Designing a minibinder for a lipocalin/cytosolic fatty-acid binding domain

How can a small helical protein hold on to a patch made mostly of oily side chains, with a few polar groups among them? Covering such a surface sheds water, but any polar group buried along the way needs a new partner. The target here is a lipocalin/cytosolic fatty-acid binding domain-containing protein from Pteriomorphia.

Target sequence: MALEEIKEKFVGVWKLDRSENFQEFLQEVGVGLPLRKMASLAKPEMTISIENDNKIKIVMKTGFFTQEDCFHLNEEFLKEMQGTLMKAIASYEDGMIKMTNTPVDPNSKVKQQVIHRERVGDEIILTLHTGNVVCKRYMKKIG

Starting binder, 65 residues: MSKEEEKKLEEILEEMEEMLKNGTMDPRELYRSAFVFFGMAKKASKDLRERASKLLEEIEEKLKQ

Modelled complex:
């Protein structure tokens, strides 16, 4: 039921169209100035797929960065984000894929990140929260 | 690449060139940033790509010292 909706609404290849507050989000996450400005100009591709074992795979890729998350809904998994070990969990609620990333080390200076993915019309809207910063990224389907 | 995007890339390149000149950033860190820039600039003008390549070479020379 959730996987059928995800397959219908989210599976595919998506390209960044536009962003709001992304530089501010990167600053809050701790990305330095030259790289932060460069990342703000990038137009990543996001691939969402369902694997043979019913894991959801989300790949965000640019020419210089790849992040791959592969997970079952409601099951905690570990991933590395920019050298920081994070624990992550995702659910499907309110028509959205909702993911929370929390540093494993409670003394980490990296803040919790919340990512919601929602299909709205012909776009997926990513809403990213960290600290007091909210960022939106609008992805359009290309395959 | 749009003219506006290329102008923004040029400004970033100038900032990295200044950081190298003034030593305000760790050369290894600057090299990683410049490497990312070179990848992004692949579709930019020939002049910008050549400047990016030159910056990488200059940082490499500094790392040998």
């Amino acid at each position: 039921m959730a996987l059928e909706e995800i397959k219908e609404k989210f599976v595919g290849v998506w390209k960044l169209d536009r962003s709001e507050n992304f530089q501010e989000f990167l600053q809050e996450v701790g990305v330095g100035l030259p790289l932060r400005k460069m990342a703000s100009l990038a137009k990543p591709e996001m691939t969402i797929s369902i694997e043979n074992d019913n894991k959801i795979k989300i790949v965000m890729k640019t020419g210089f960065f790849t992040q791959e998350d592969c997970f079952h809904l409601n099951e905690e998994f570990l991933k590395e984000m920019q050298g920081t070990l994070m624990k992550a969990i995702a659910s499907y609620e309110d028509g959205m894929i909702k993911m929370t990333n929390t540093p494993v080390d409670p003394n980490s200076k990296v803040k919790q990140q919340v990512i919601h993915r929602e299909r709205v019309g012909d776009e997926i809207i990513l809403t990213l929260h960290t600290g007091n910063v909210v960022c939106k990224r609008y992805m359009k389907k290309i395959g | 690449m749009s003219k506006e995007e290329e102008k923004k890339l040029e400004e970033i390149l100038e900032e990295m060139e200044e950081m190298l000149k003034n030593g305000t950033m760790d050369p290894r860190e600057l090299y990683r940033s410049a490497f990312v820039f070179f990848g992004m600039a692949k579709k930019a003008s020939k002049d910008l790509r050549e400047r990016a390549s030159k910056l990488l070479e200059e940082i490499e020379e500094k790392l040998k010292q």

All structures and binding outcomes here are computed predictions, with no experiments behind them.

The target offers L33, P34, L35, K37, M38 and L41 on a helical stretch, and V31, G32, F64, F65 and Q82 in loops. The binder faces the site with its first two helices. Each design makes one or more swaps in the parent sequence, meaning the best binder so far.

1. How does M40G fare against the target compared with the starting binder? It is predicted to fare better. In binder helix 2, M40 rests against target M38, L41 and F64, whereas glycine only grazes G63 and F64. Binder L9, M19 and S33 gain contacts with target F64, L33 and P34, respectively, while binder V36 loses target M38. Removing the side chain may let the surrounding surfaces fit more closely. M40G enters the parent sequence.

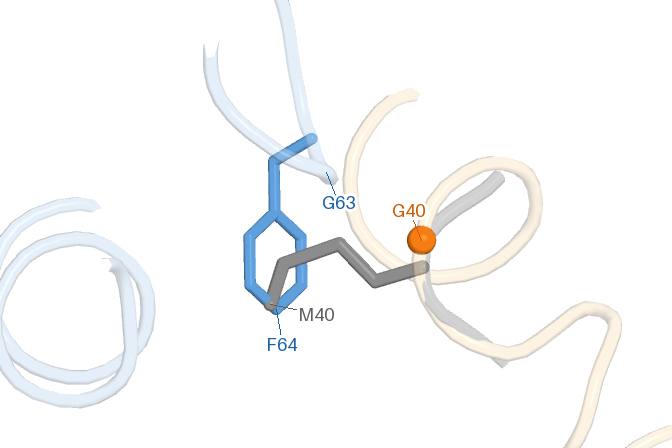
M40G near target G63 and F64, with the old binder laid onto the new pose, the old side chain gray, the new residue orange and target residues blue. Throughout, dashed lines are the polar contacts of just the one model drawn; a bond that most other predictions lack is treated as absent in the text.

2. Could L9Y, M16E and S33H together weaken the interaction? Yes, they are predicted to weaken it greatly. In the parent sequence, L9 of helix 1 touches target L41 and F64, while binder M16 and S33 meet target P34. The new design has no reliable placement on the target. Added bulk or charge may disturb these largely nonpolar contacts, but no single swap can be blamed. All are dropped.

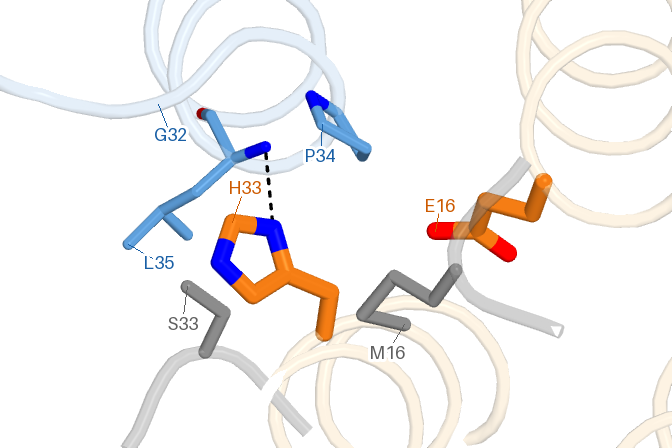
S33H and M16E beside target G32, P34 and L35.

3. Which tag fits E15Q: better, worse or tie? Worse, by a wide predicted margin. E15, in binder helix 1, forms a salt bridge with target K37. Glutamine hydrogen-bonds to that lysine and touches target L33, and binder V36 gains target F65. A likely explanation is that glutamine gives up the charge pairing while remaining polar and costly to bury. The parent sequence stands.

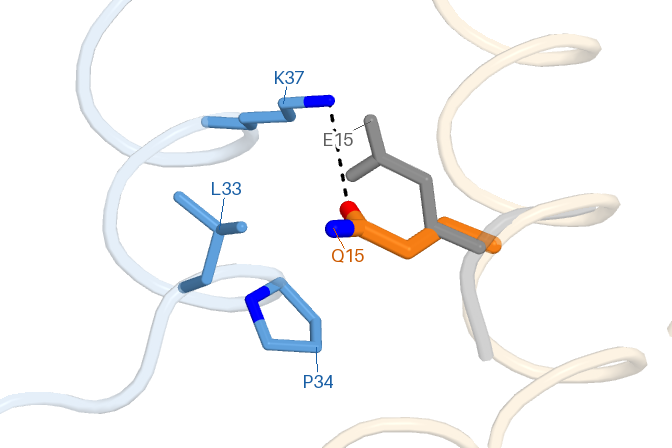
E15Q with target L33, P34 and K37.

4. How does the design with S33A and F37N compare with the parent sequence? It is predicted to fare far worse. On binder helix 2, S33 touches target P34 and F37 lies against target M38; after the swaps, the binding arrangement is uncertain. A small amide is probably a poor substitute for an aromatic ring beside methionine, though S33A may also contribute. Neither is kept.

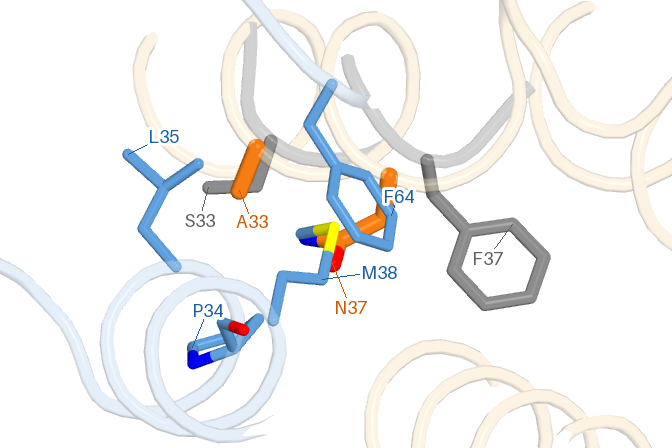
F37N and S33A laid onto the earlier pose, with target P34, L35, M38 and F64.

5. Could S33E weaken the interaction? Unlikely; it is predicted to strengthen it. Where binder S33 touches target P34, glutamate lies against target G32 and L35 and hydrogen-bonds to their backbone. This plausibly suits the start of a target helix, where free backbone NH groups welcome a carboxylate. The binder also shifts: its L9 gains target M38, its R32 nears the like-charged target K109, and its M19, M25 and V36 lose target L33, P34 and F64, respectively. S33E is carried forward.

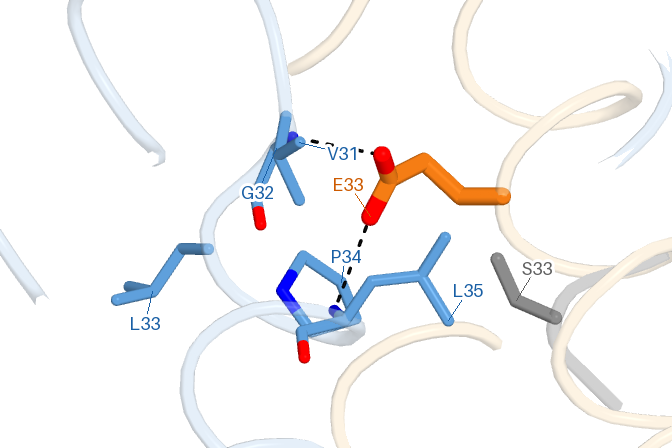
S33E beside target V31, G32, L33, P34 and L35.

6. Is the design with Y31H, F37H and F38L better, worse or tied? Far worse, in the prediction. Of these binder helix 2 residues, only F37 has a steady partner, target M38, and the altered binder cannot be placed with confidence. A more polar ring may serve that methionine poorly, or the other swaps may disturb the binder's own fold. The swaps are discarded.

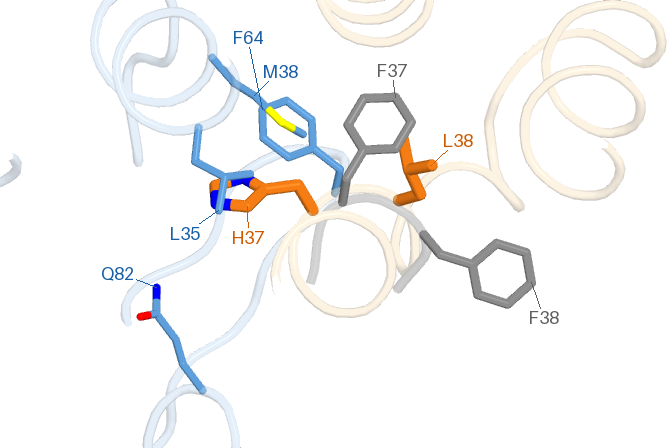
F37H and F38L with target L35, M38, F64 and Q82.

7. How do K8H and L9I together fare against the target? They are predicted to fare much worse. In binder helix 1, K8 leans on target L41, and L9 on target M38 and F64. No dependable complex emerges after the swaps. Histidine lacks lysine's flexible reach and isoleucine branches closer to the backbone than leucine, so either could spoil the fit. The parent sequence is unchanged.

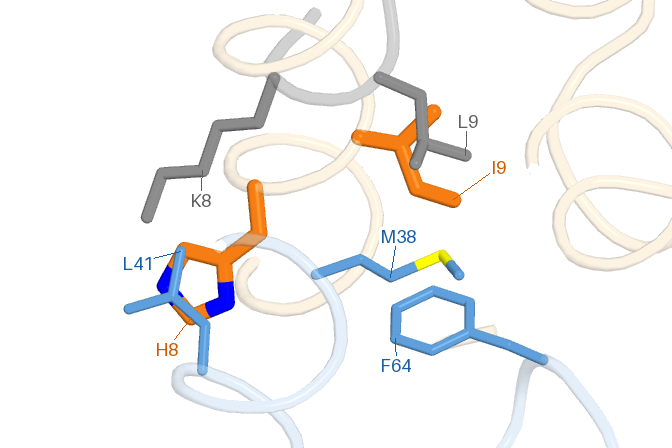
L9I and K8H near target M38, L41 and F64.

8. Could Y31H alone weaken the interaction? Unlikely; predicted binding stays similar. Neither side chain at this helix 2 position keeps in touch with the target, although binder R32 no longer sits near target K109. The loss in design 6 therefore probably involves F37H, F38L or the combination of swaps. Y31H is not adopted.

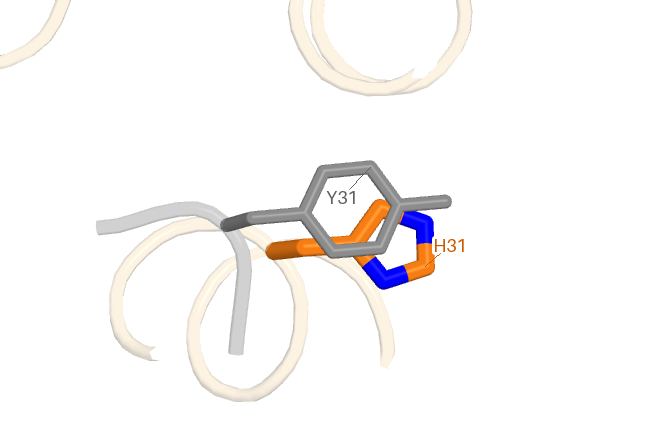
Y31H, with no target residue close enough to draw.

9. Which tag suits E33W: better, worse or tie? Worse, with a large predicted loss. Binder E33 hydrogen-bonds to the backbone of target G32 and L35, while the tryptophan design finds no convincing position. An indole cannot accept hydrogen bonds as a carboxylate does, and it may be too bulky here. Glutamate stays.

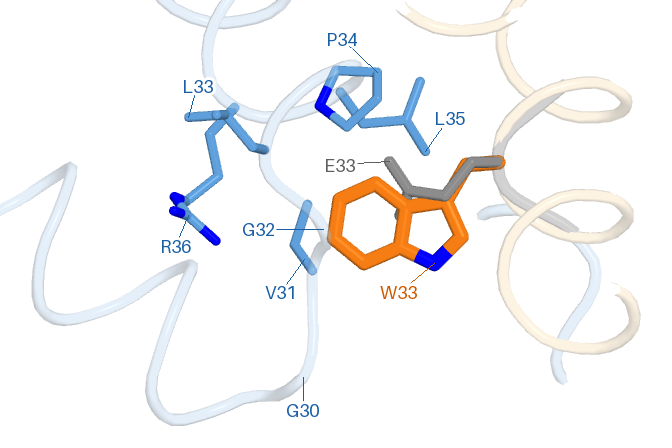
E33W laid onto the earlier pose, beside target G30 through R36.

10. How does I12Y fare relative to the parent sequence? It is predicted to fare far worse. I12, in binder helix 1, nestles among target P34, K37 and M38. With tyrosine, the binder's placement becomes unreliable, perhaps because a long ring with a polar tip cannot fit the space isoleucine fills. Isoleucine is retained.

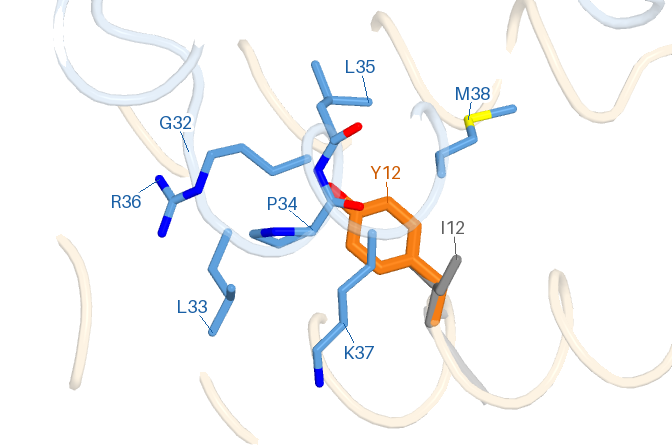
I12Y laid onto the earlier pose, with target G32 through M38.

11. Could M19V weaken the interaction? Yes, the prediction is for much weaker binding. M19, late in binder helix 1, reaches target P34, and the valine design yields no trustworthy arrangement. Valine is shorter and less favorable in helices, so being nonpolar is apparently not enough here. The swap is dropped.

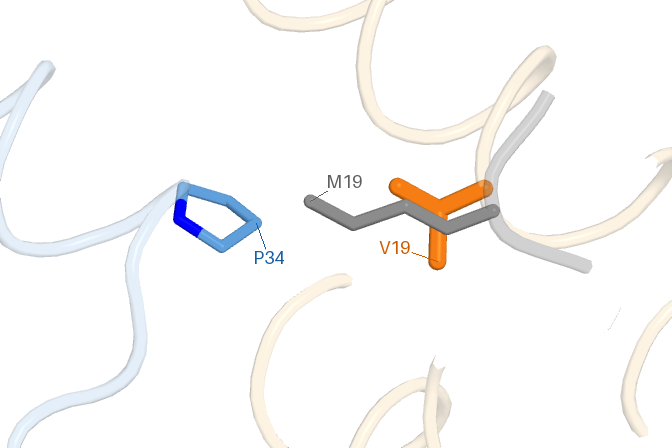
M19V beside target P34.

12. Are G39Q and A41V together better, worse or a tie? Better, as computed. Both sit in binder helix 2. G39 only brushes target F64, and glutamine brushes target F64 and F65; binder position 41 just skims target M38 before and after. These faint contacts do not explain the gain. Replacing glycine may steady the helix, but neither swap is tested alone. Both join the parent sequence.

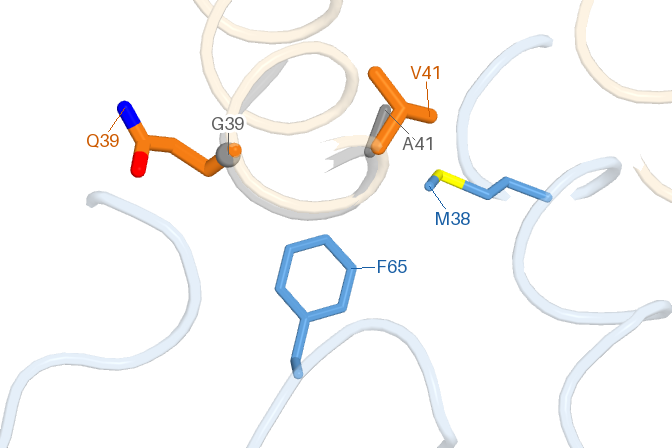
G39Q and A41V with target M38 and F65.

13. How does the design with E50D and S53Q fare? It is predicted to do about as well as the parent sequence. Both positions lie in binder helix 3 and have no lasting target contact before or after, which fits the lack of effect. Neither swap is kept.

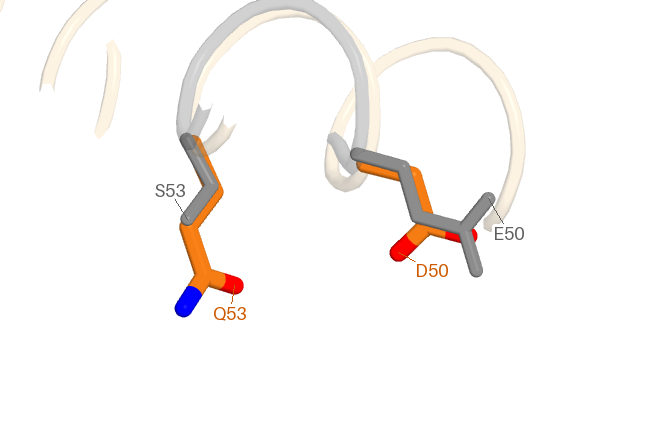
E50D and S53Q, with no target residue near enough to show.

14. Could E15L, K21R and D47P weaken the interaction? Unlikely; together they are expected to strengthen it. Binder position 15 trades its salt bridge with target K37 for nonpolar contact with target L33, P34 and K37. Binder positions 21, in helix 1, and 47, in helix 3, remain without steady target partners. Leucine may repay the lost charge pairing with oily surface in a way glutamine cannot, although its share of the gain is not isolated. All three are carried forward.

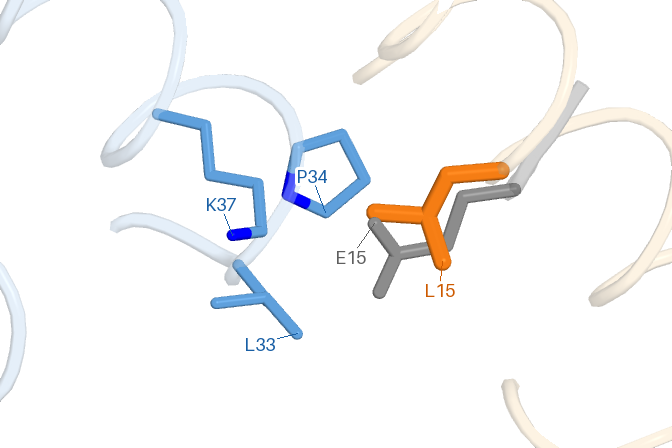
E15L beside target L33, P34 and K37.

15. Which tag fits I12K, E33H and Q39H together: better, worse or tie? Worse, and the predicted drop is large. In the parent sequence, I12 meets target P34, K37 and M38, binder E33 bonds to the target backbone, and binder Q39 grazes target F64 and F65. The new design has no credible placement. Putting lysine near target K37 and removing the carboxylate are both plausible causes, but the effects cannot be separated. None is adopted.

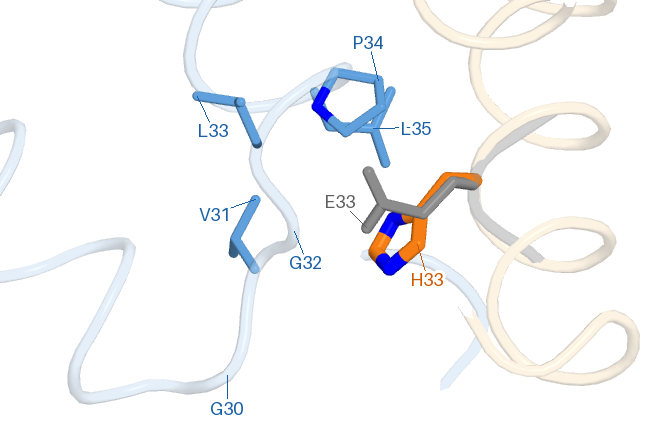
E33H laid onto the earlier pose, near target G30 through L35.

16. How does G40L fare against the target? It is predicted to fare far worse. Binder G40 lightly touches target M38, F64 and F65. Leucine presses on M38 and F64, but binder L9 loses target F64 and binder V36 loses target F65. As with methionine at this position, a large side chain seems to make its own contacts at its neighbors' expense. Glycine stays.

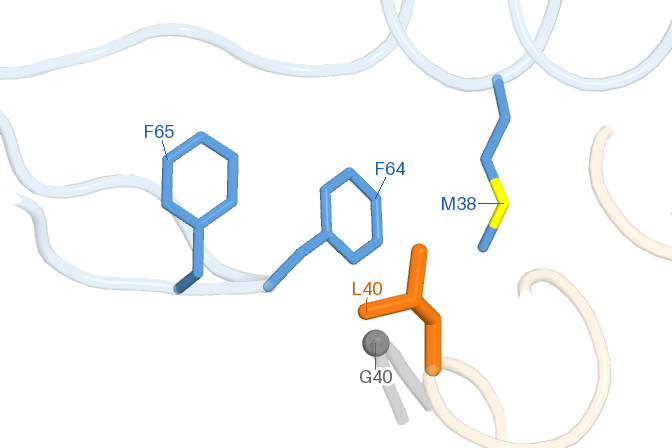
G40L with target M38, F64 and F65.

17. Could L9A, F37V and V41L weaken the interaction? Yes, modelled binding weakens sharply. Binder L9 spans target M38, L41 and F64, and alanine holds none of them. Binder V37 still meets target M38, but binder position 41 loses its faint touch there. Binder M1 gains target F64. Shrinking the nonpolar side chains at binder positions 9 and 37 is a likely cause, though V41L may contribute. The parent sequence stands.

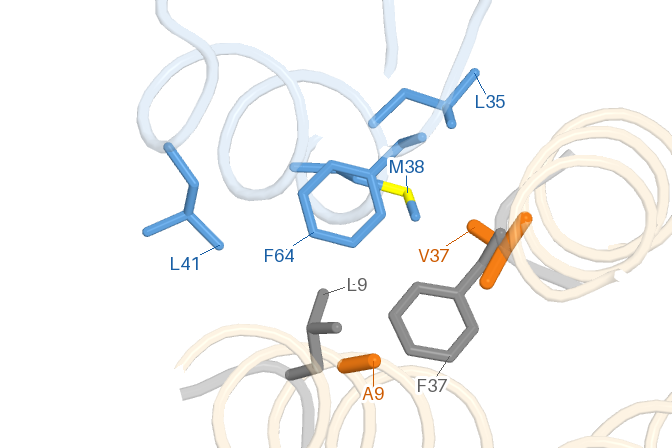
L9A and F37V near target L35, M38, L41 and F64.

18. Is the design with F37L and V41A better, worse or tied? Much worse, by prediction. Leucine at binder position 37 keeps contact with target M38, while alanine at 41 no longer grazes it. Binder L9 loses target L41, and binder M1 gains target F64. The aromatic ring may fit methionine better than leucine does, but undoing A41V could matter too. Neither swap is kept.

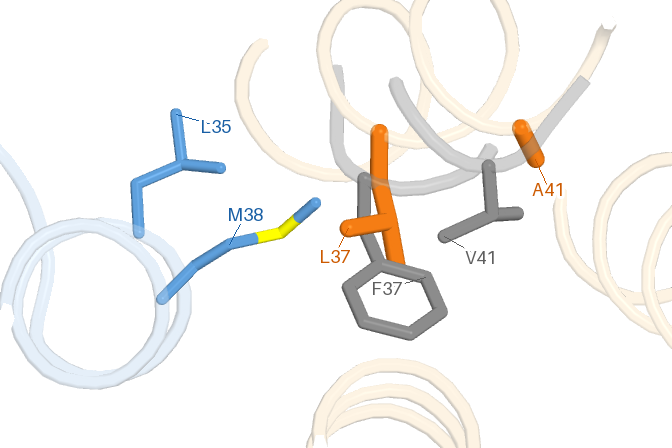
F37L and V41A with target L35 and M38.

The best overall is design 14, which carries E15L, K21R, S33E, G39Q, M40G, A41V and D47P. It is predicted to bind far better than the starting binder, and its interface is modelled with confidence.

Final sequence: MSKEEEKKLEEILELMEEMLRNGTMDPRELYREAFVFFQGVKKASKPLRERASKLLEEIEEKLKQ

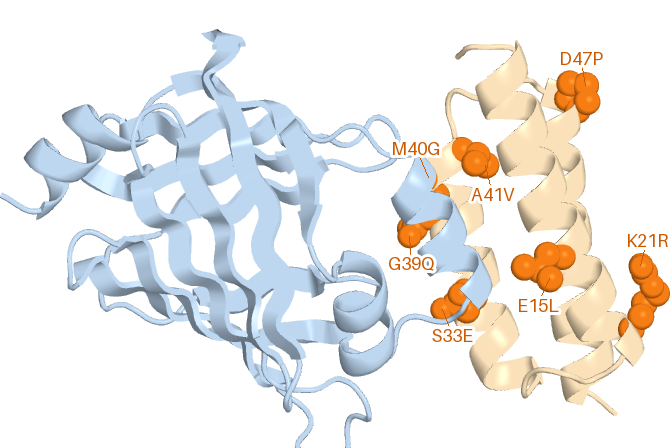
The whole final complex, with the target pale blue, the binder pale orange and side chains that differ from the start as orange spheres.

The predictions favor a nonpolar stripe along binder helix 1. L9 bridges target M38, L41 and F64; binder I12 fits among target P34, K37 and M38; and binder L15, M16 and M19 gather around target P34. At the edge, binder E5 and K8 lean on target F64 and L41, respectively. At binder position 15, leucine appears in the best design, and glutamate is preferred to glutamine.

On helix 2, they favor glutamate at 33 to bond with the backbone of target G32 and L35, phenylalanine at 37 against target M38, and glycine at 40 to leave room near target F64. Binder V36 adds contact with target L35, F65 and Q82.

They argue against large side chains at binder position 40, bulky rings at 12 or 33, and valine at 19. Every design that replaces binder L9 or F37 is also predicted to do far worse, though always with other swaps present, so both are best left in place.